The target is a protein from Strongyloidea, identified by orthology to a human protein as dual specificity protein phosphatase 19. The site covers its phosphate-binding loop and the neighboring loops and helices.

Target sequence: MCCVSVQTFSLSHSAFSGVSKRRQKKVERAARMGFVVDLEPDLQLAKICPGLYLGSQDVAGDLSILQSEGITHIANCATGVPNYYPKKFKYLSLEVLDLPWTDIVHDFPKVHGFIKNCVDNGGKVLVHCNAGISRAATFVISYLMAYHHMPLQLALETVKKARPKVRPNVGFMKQLASFEQSLRT

The starting design is a minibinder of 64 residues: QESYFKGIKDPKLRERGEKAAEAVERIYRKKGPLSSKEIEKILDRELRKYGMSFEDVKPFFTNI

Folding the sequences together gives this model.
């Protein structure tokens, strides 16, 4: 799947915040390099199960949506995406490339612990990456496998039901399949 | 296998990205999955052959 699509650059005047300007600069630079970039924000805050949410960098930069849902913790799983509100939420930051060769399983214990500690204390965690399609989805799927004891296929379907665009890259799917085997010790 | 670069409209940038990706894949075939830092180092090394760095193409490799 192509992870980026191009749209006409447009100027937003509402909620102008540094997030909006920073995103516009990032999109403009990517378009200048010949990347296909989608300018329409993806503001879905997908509830996966009680206390666990999945989304893109766009919802991670929308303070109104985050506060209205009562988000307390944010796992930022994307290389190059800032922590937008470091004084308002507890952050876990990981620099993970969305490439099939990337060892993502190495980070499962840290992300899983962050999710579980949040949820066990009555908090609400957003797990996000850039598009909320591959990296963040992989962490959420693996959490359901490890902590809700779901087989990979059920965990994937559960996450896709809440956020239909979820599609971990082929390397991450291979690593999730191996992770499933490791859980059957 | 789908190309990670098929969404790039600039054919020179696409070709350079594909060549850099081939270097990563050769190492991956020997060692298995790689850390993000290892992948960044390999990509940066290959892109510098064209006067570029990983930072110049970082948005593509972070799904933007």
């Amino acid at each position: 799947m192509c992870c980026v699509s191009v749209q006409t650059f447009s100027l937003s005047h509402s909620a102008f915040s540094g997030v909006s300007k920073r995103r516009q600069k990032k999109v403009e630079r990517a378009a200048r390099m010949g990347f296909v970039v989608d300018l329409e924000p993806d503001l879905q805050l997908a509830k996966i199960c009680p206390g666990l949410y999945l989304g893109s960098q766009d919802v991670a930069g929308d303070l109104s949506i985050l506060q209205s849902e009562g988000i307390t913790h944010i796992a930022n799983c994307a290389t190059g995406v800032p922590n937008y509100y470091p004084k308002k939420f507890k952050y876990l930051s990981l620099e993970v490339l969305d490439l099939p060769w990337t060892d993502i399983v190495h980070d499962f214990p840290k992300v899983h612990g962050f999710i579980k500690n949040c949820v066990d204390n009555g908090g609400k965690v957003l797990v996000h990456c850039n598009a909320g399609i591959s990296r963040a989805a992989t962490f959420v799927i693996s959490y359901l496998m490890a902590y809700h004891h779901m087989p990979l296929q059920l965990a994937l379907e559960t996450v896709k039901k809440a956020r239909p665009k979820v599609r971990p890259n082929v390397g991450f799917m291979k690593q999730l399949a191996s992770f499933e085997q490791s859980l059957r010790t | 296998q789908e190309s990670y670069f098929k969404g790039i409209k600039d054919p020179k940038l696409r070709e350079r990205g594909e060549k850099a990706a081939e270097a990563v894949e050769r190492i991956y075939r020997k060692k298995g999955p790689l850390s993000s830092k290892e992948i960044e180092k390999i990509l940066d090394r290959e892109l510098r052959k064209y006067g570029m760095s990983f930072e110049d193409v970082k948005p593509f490799f972070t799904n933007i």

On the target, the phosphate-binding loop runs from Cys129 to Arg135, flanked by Thr79, the loop from Glu95 to Asp103, and the stretches around Phe35 and Arg167. All structures and binding changes described here are predicted by a computer model, not measured. Each trial edits the best design so far, called the incumbent, and is compared with it.

What does F60P, in the binder's third helix, do to the starting design? It is predicted to be severely damaging. The binder's Phe60 rests against the target's Phe35, and with proline there the binder cannot be placed reliably. Proline removes the aromatic ring and constrains the backbone, and either effect could be responsible.

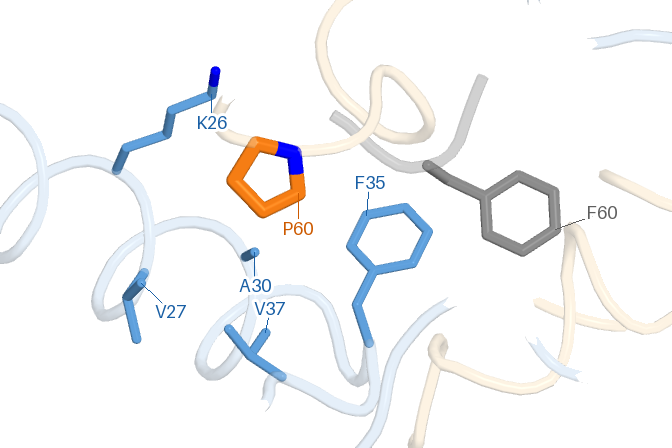
F60P overlaid on the earlier pose near the target's Ala30 and Phe35, with the old side chain gray, the new one orange and target residues blue. The close-ups each come from a single predicted structure, whose polar contacts are dashed; some don't hold up in repeat predictions, and the text doesn't count them.

How does N63V fare in the binder's tail? It is predicted to be tolerated, without displacing the incumbent. The backbone of the binder's Asn63 hydrogen-bonds to the target's Asn130, whereas valine only grazes the target's Ala30, Asn130 and Ala131. That bond appears dispensable.

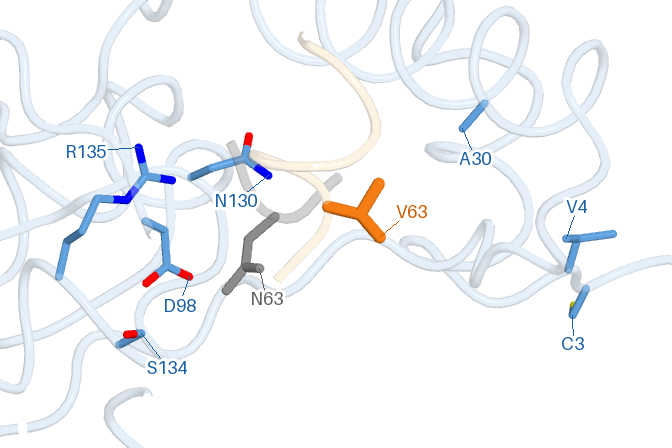
N63V near the target's Ala30, Asn130 and Arg135.

What happens with D10P+Y28F+M52F? The variant is expected to be a far weaker binder and is dropped. In the incumbent, Asp10 skims the target's Met33, Tyr28 lies against the target's Trp101, and Met52 has no lasting contact. The edits stiffen a loop, remove a hydroxyl and add bulk, but the resulting pose is too uncertain to show which matters.

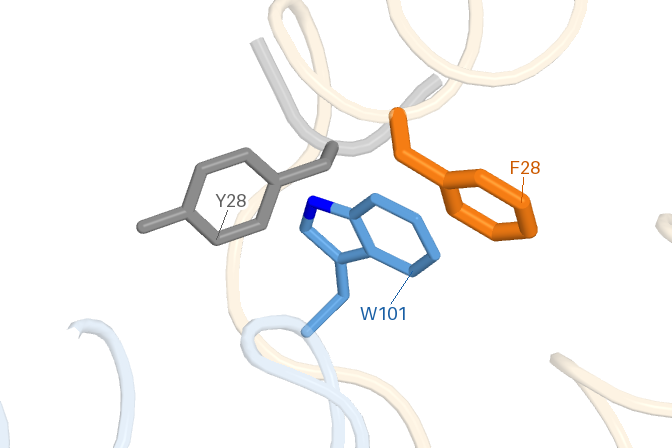
Y28F beside the target's Trp101.

How does Y28M+S36D+F60D, with an edit in each helix, compare? It is predicted to be very damaging, and no dependable pose emerges. The binder gives up rings that meet the target's Trp101 and Phe35. It also loses the Ser36 hydroxyl, which hydrogen-bonds to the target's backbone at Glu95 and Leu97. Charged aspartate cannot donate such bonds, although any of the edits could be at fault.

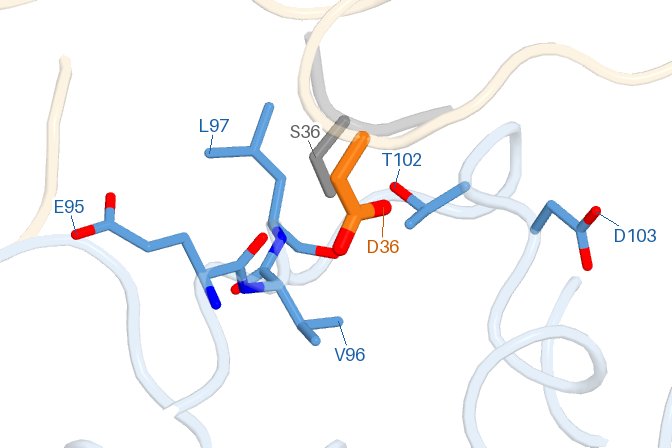
S36D overlaid on the earlier pose, near the target's Glu95 and Leu97.

What is the effect of K6V+K58S+N63R? Predicted binding stays about level, so the incumbent remains. Binder position 6 has no persistent contact either way, and position 58 loses only a glancing one with the target's Thr79. Like valine, arginine at 63 gives up the backbone bond to the target's Asn130, again suggesting a permissive position.

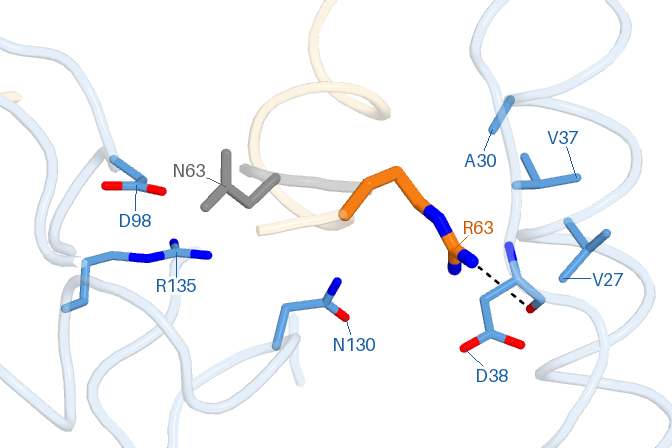
N63R near the target's Asp38, Asp98 and Asn130.

Where does Y28R+D56L+T62L lead? It gives what is expected to be a much weaker binder, with no trustworthy placement. The edits remove the binder's ring beside the target's Trp101 and the charge behind its salt bridge to the target's Arg29. They also put a nonpolar side chain at position 62, whose backbone bonds to the target's Asn130 and Arg135 in the incumbent. These possible costs cannot be separated.

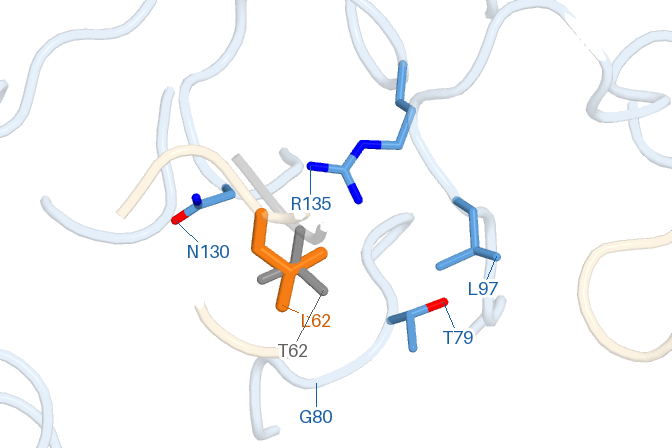
T62L among the target's Thr79, Asn130 and Arg135.

What about L13G+F60M+T62S? This set is predicted to be strongly damaging. Glycine loses the contact of the binder's Leu13 with the target's Met33 and may loosen the first helix. Methionine still meets the target's Phe35, though without a ring. Serine keeps the backbone bond to the target's Asn130 but loses its contacts with Arg135 and Thr79. Several losses may be adding up.

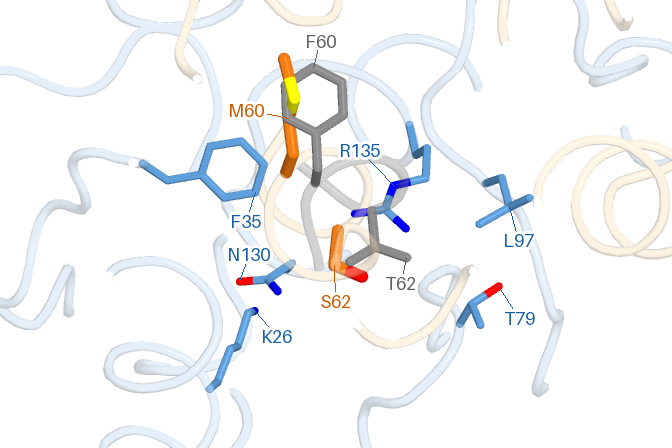
T62S and F60M with the target's Phe35, Thr79, Asn130 and Arg135.

What does I64R do at the binder's C-terminus? It is predicted to be advantageous, and the variant becomes the incumbent. Isoleucine merely brushes the target's Phe35 and Asn130. Arginine forms a salt bridge with the target's Asp98 and hydrogen-bonds to the backbone of the target's Arg167, while its own backbone pairs with that of the target's Ala131. This polar anchoring seems to outweigh both the nearby positive charge of Arg167 and a lost contact between the binder's Thr62 and the target's Thr79.

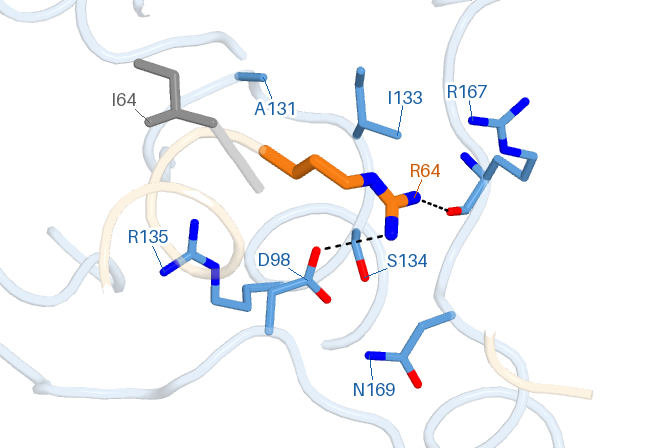
I64R near the target's Asp98, Ala131 and Arg167, with the old binder overlaid on the new pose.

With the binder's Arg64 in place, how does T62N fare? The result is expected to be a stronger binder, and the edit is kept. Threonine at this stage offers just a backbone bond to the target's Asn130. Asparagine preserves it, engages the target's Arg135 through both backbone and side chain, and hydrogen-bonds to the backbone of the target's Thr79. An amide both donates and accepts hydrogen bonds, which probably suits these mixed partners. Nearby, the binder's Arg64 settles against the target's Ser134.

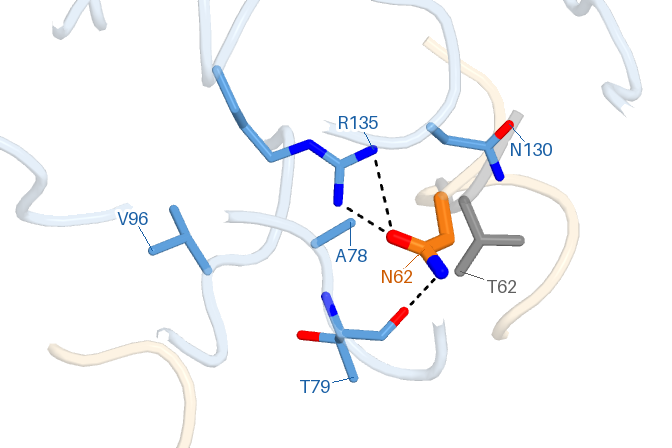
T62N beside the target's Thr79, Asn130 and Arg135.

Does E25D, in the first helix, change anything? It is predicted to be tolerated, but is not adopted. The shorter acid retains glutamate's hydrogen bond to the target's Trp101, so either length seems to serve. The binder's Lys9 loses its packing against the target's Gly34 at no evident cost.

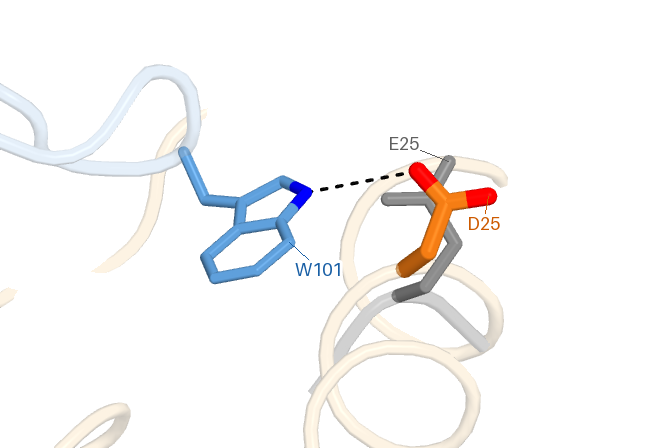
E25D next to the target's Trp101.

What comes of S3D, near the binder's N-terminus? Expected binding hardly moves, and the incumbent stands. Neither serine nor aspartate stays in touch with the target, so the added charge presumably has little to act on.

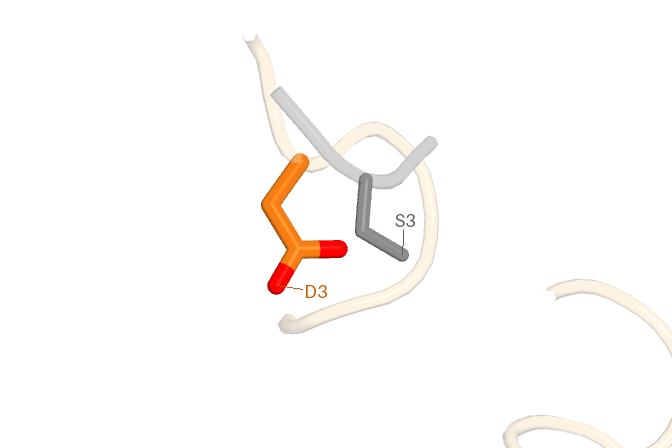
S3D, with no target residue near enough to draw.

How does Q1E compare? It is predicted to be neutral and is left behind. The binder's Gln1 has no settled contact, and glutamate only skims the target's Pro100 and Val170, neither of which offers a complementary charge.

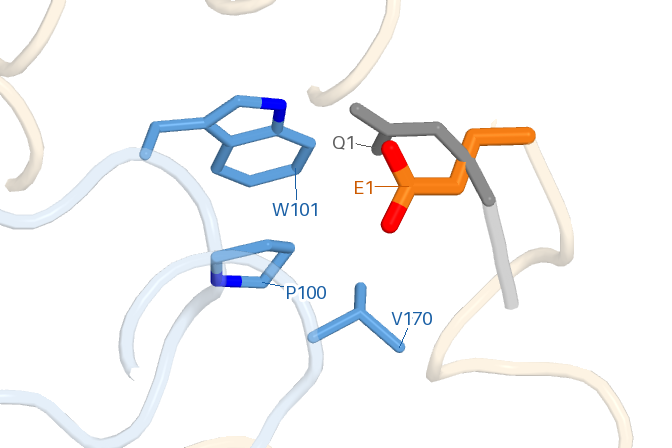
Q1E near the target's Pro100, Trp101 and Val170.

What follows from V24F in the first helix? A far weaker binder is expected. Both side chains lie against the target's Trp101, and the binder's Ile8 even gains contact with the target's Met33, so the contacts do not explain the result. Possibly the larger ring crowds a space that valine already fills.

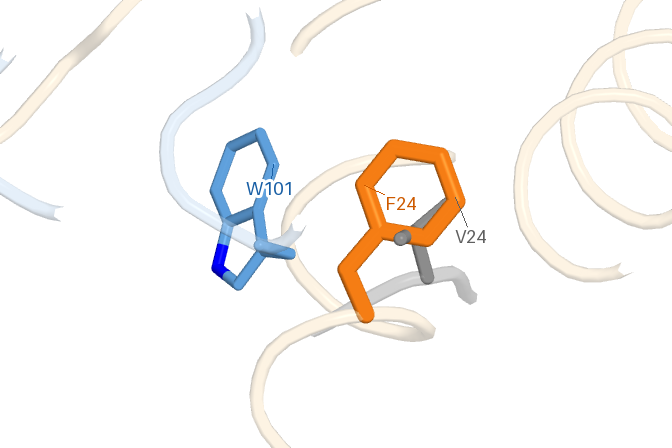
V24F beside the target's Trp101.

How does the design respond to Y4A in its opening loop? The edit is predicted to be tolerated, leaving the incumbent in place. The binder's Tyr4 covers the target's Leu99 and Pro100, while alanine scarcely reaches Leu99. This packing apparently contributes little: a visible contact need not be an important one.

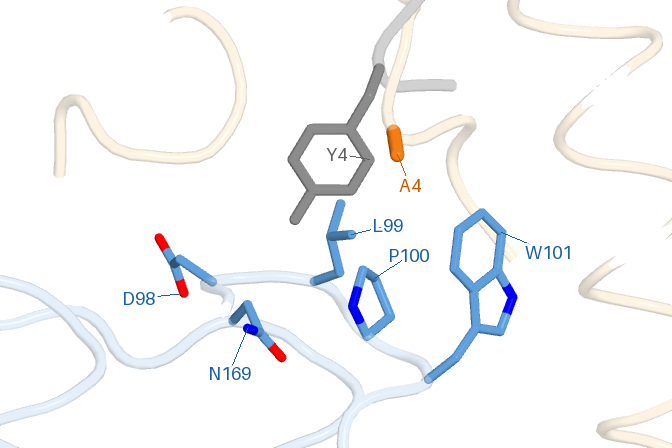
Y4A near the target's Leu99 and Pro100.

What does G7H+A21E+S36Y bring? It is predicted to be damaging and is discarded. Binder position 7 remains peripheral, while glutamate at 21 puts a charge by the ring of the target's Trp101. Tyrosine at 36 leans on the target's Thr79, Glu95 and Leu97 but forfeits serine's hydrogen bonds to the target's backbone. Either the charge or the lost bonds could outweigh the contacts gained elsewhere.

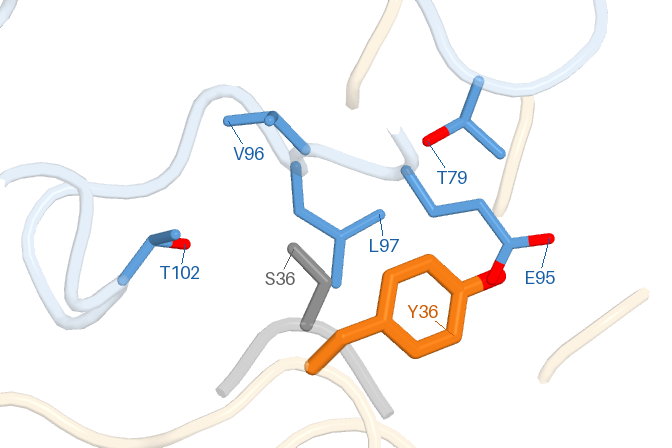
S36Y with the target's Thr79, Glu95 and Leu97.

What happens with P33Y+F61L+N62Q? The combination is predicted to be advantageous and becomes the incumbent. The binder's Tyr33 keeps proline's contacts with the target's Asp103 and Gln175 and extends to Trp101 and Thr102. The binder's Gln62 retains the bonds to the target's Asn130 and Arg135, trades the bond to Thr79 for one to the backbone of Asp98, and rests against Leu97 and Asp98. Leucine at 61 loses phenylalanine's contact with the target's Leu99. Longer reach at 33 and 62 may explain the gain, but no edit is tested alone.

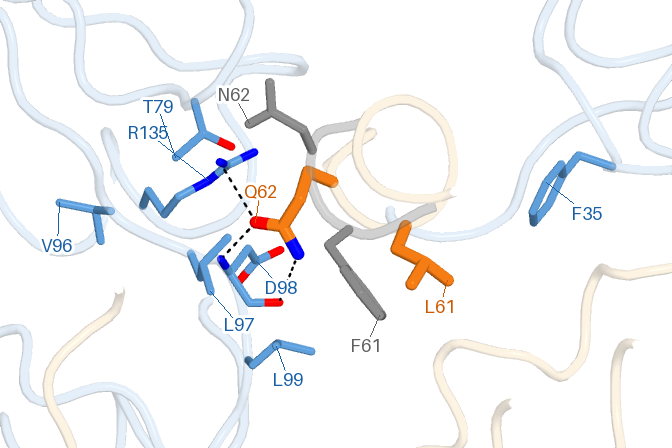
N62Q and F61L among the target's Leu97, Asp98, Leu99 and Arg135.

The best design overall carries P33Y+F61L+T62Q+I64R relative to the start and is expected to be a much stronger binder.

Its sequence: QESYFKGIKDPKLRERGEKAAEAVERIYRKKGYLSSKEIEKILDRELRKYGMSFEDVKPFLQNR

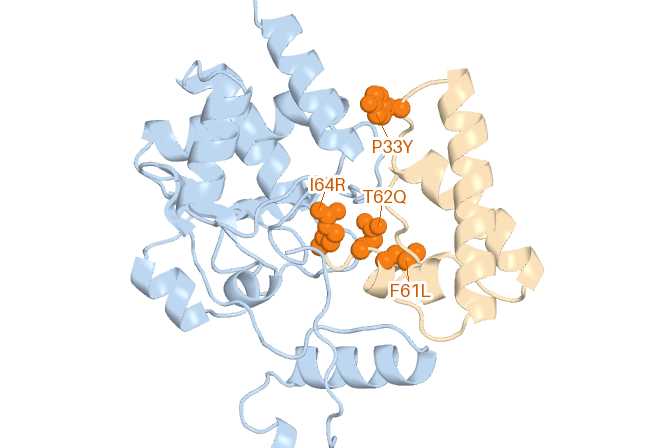
The final complex, with the target pale blue, the binder pale orange and side chains that differ from the start as orange spheres.

For this target, the predictions most clearly favor a polar binder tail at the phosphate-binding loop: arginine at 64 to pair with the target's Asp98, and an amide side chain at 62 to bond with the target's Arg135 and nearby backbone. They also favor a close fit around the target's Trp101, supplied by the binder's Ala21, Val24, Tyr28, Tyr33 and Ile39, with either acid at 25 and a backbone pairing through Leu34. The binder's Phe60 against the target's Phe35 appears worth keeping, as does its small hydrogen-bond donor Ser36, although the evidence at 21, 28, 33 and 36 comes only from combined edits.

The predictions disfavor phenylalanine at binder position 24 and proline at 60 and, less certainly, new charges at 21, 28, 36 or 60. The substitutions tried at 1, 3, 4, 6, 58 and 63 make little predicted difference.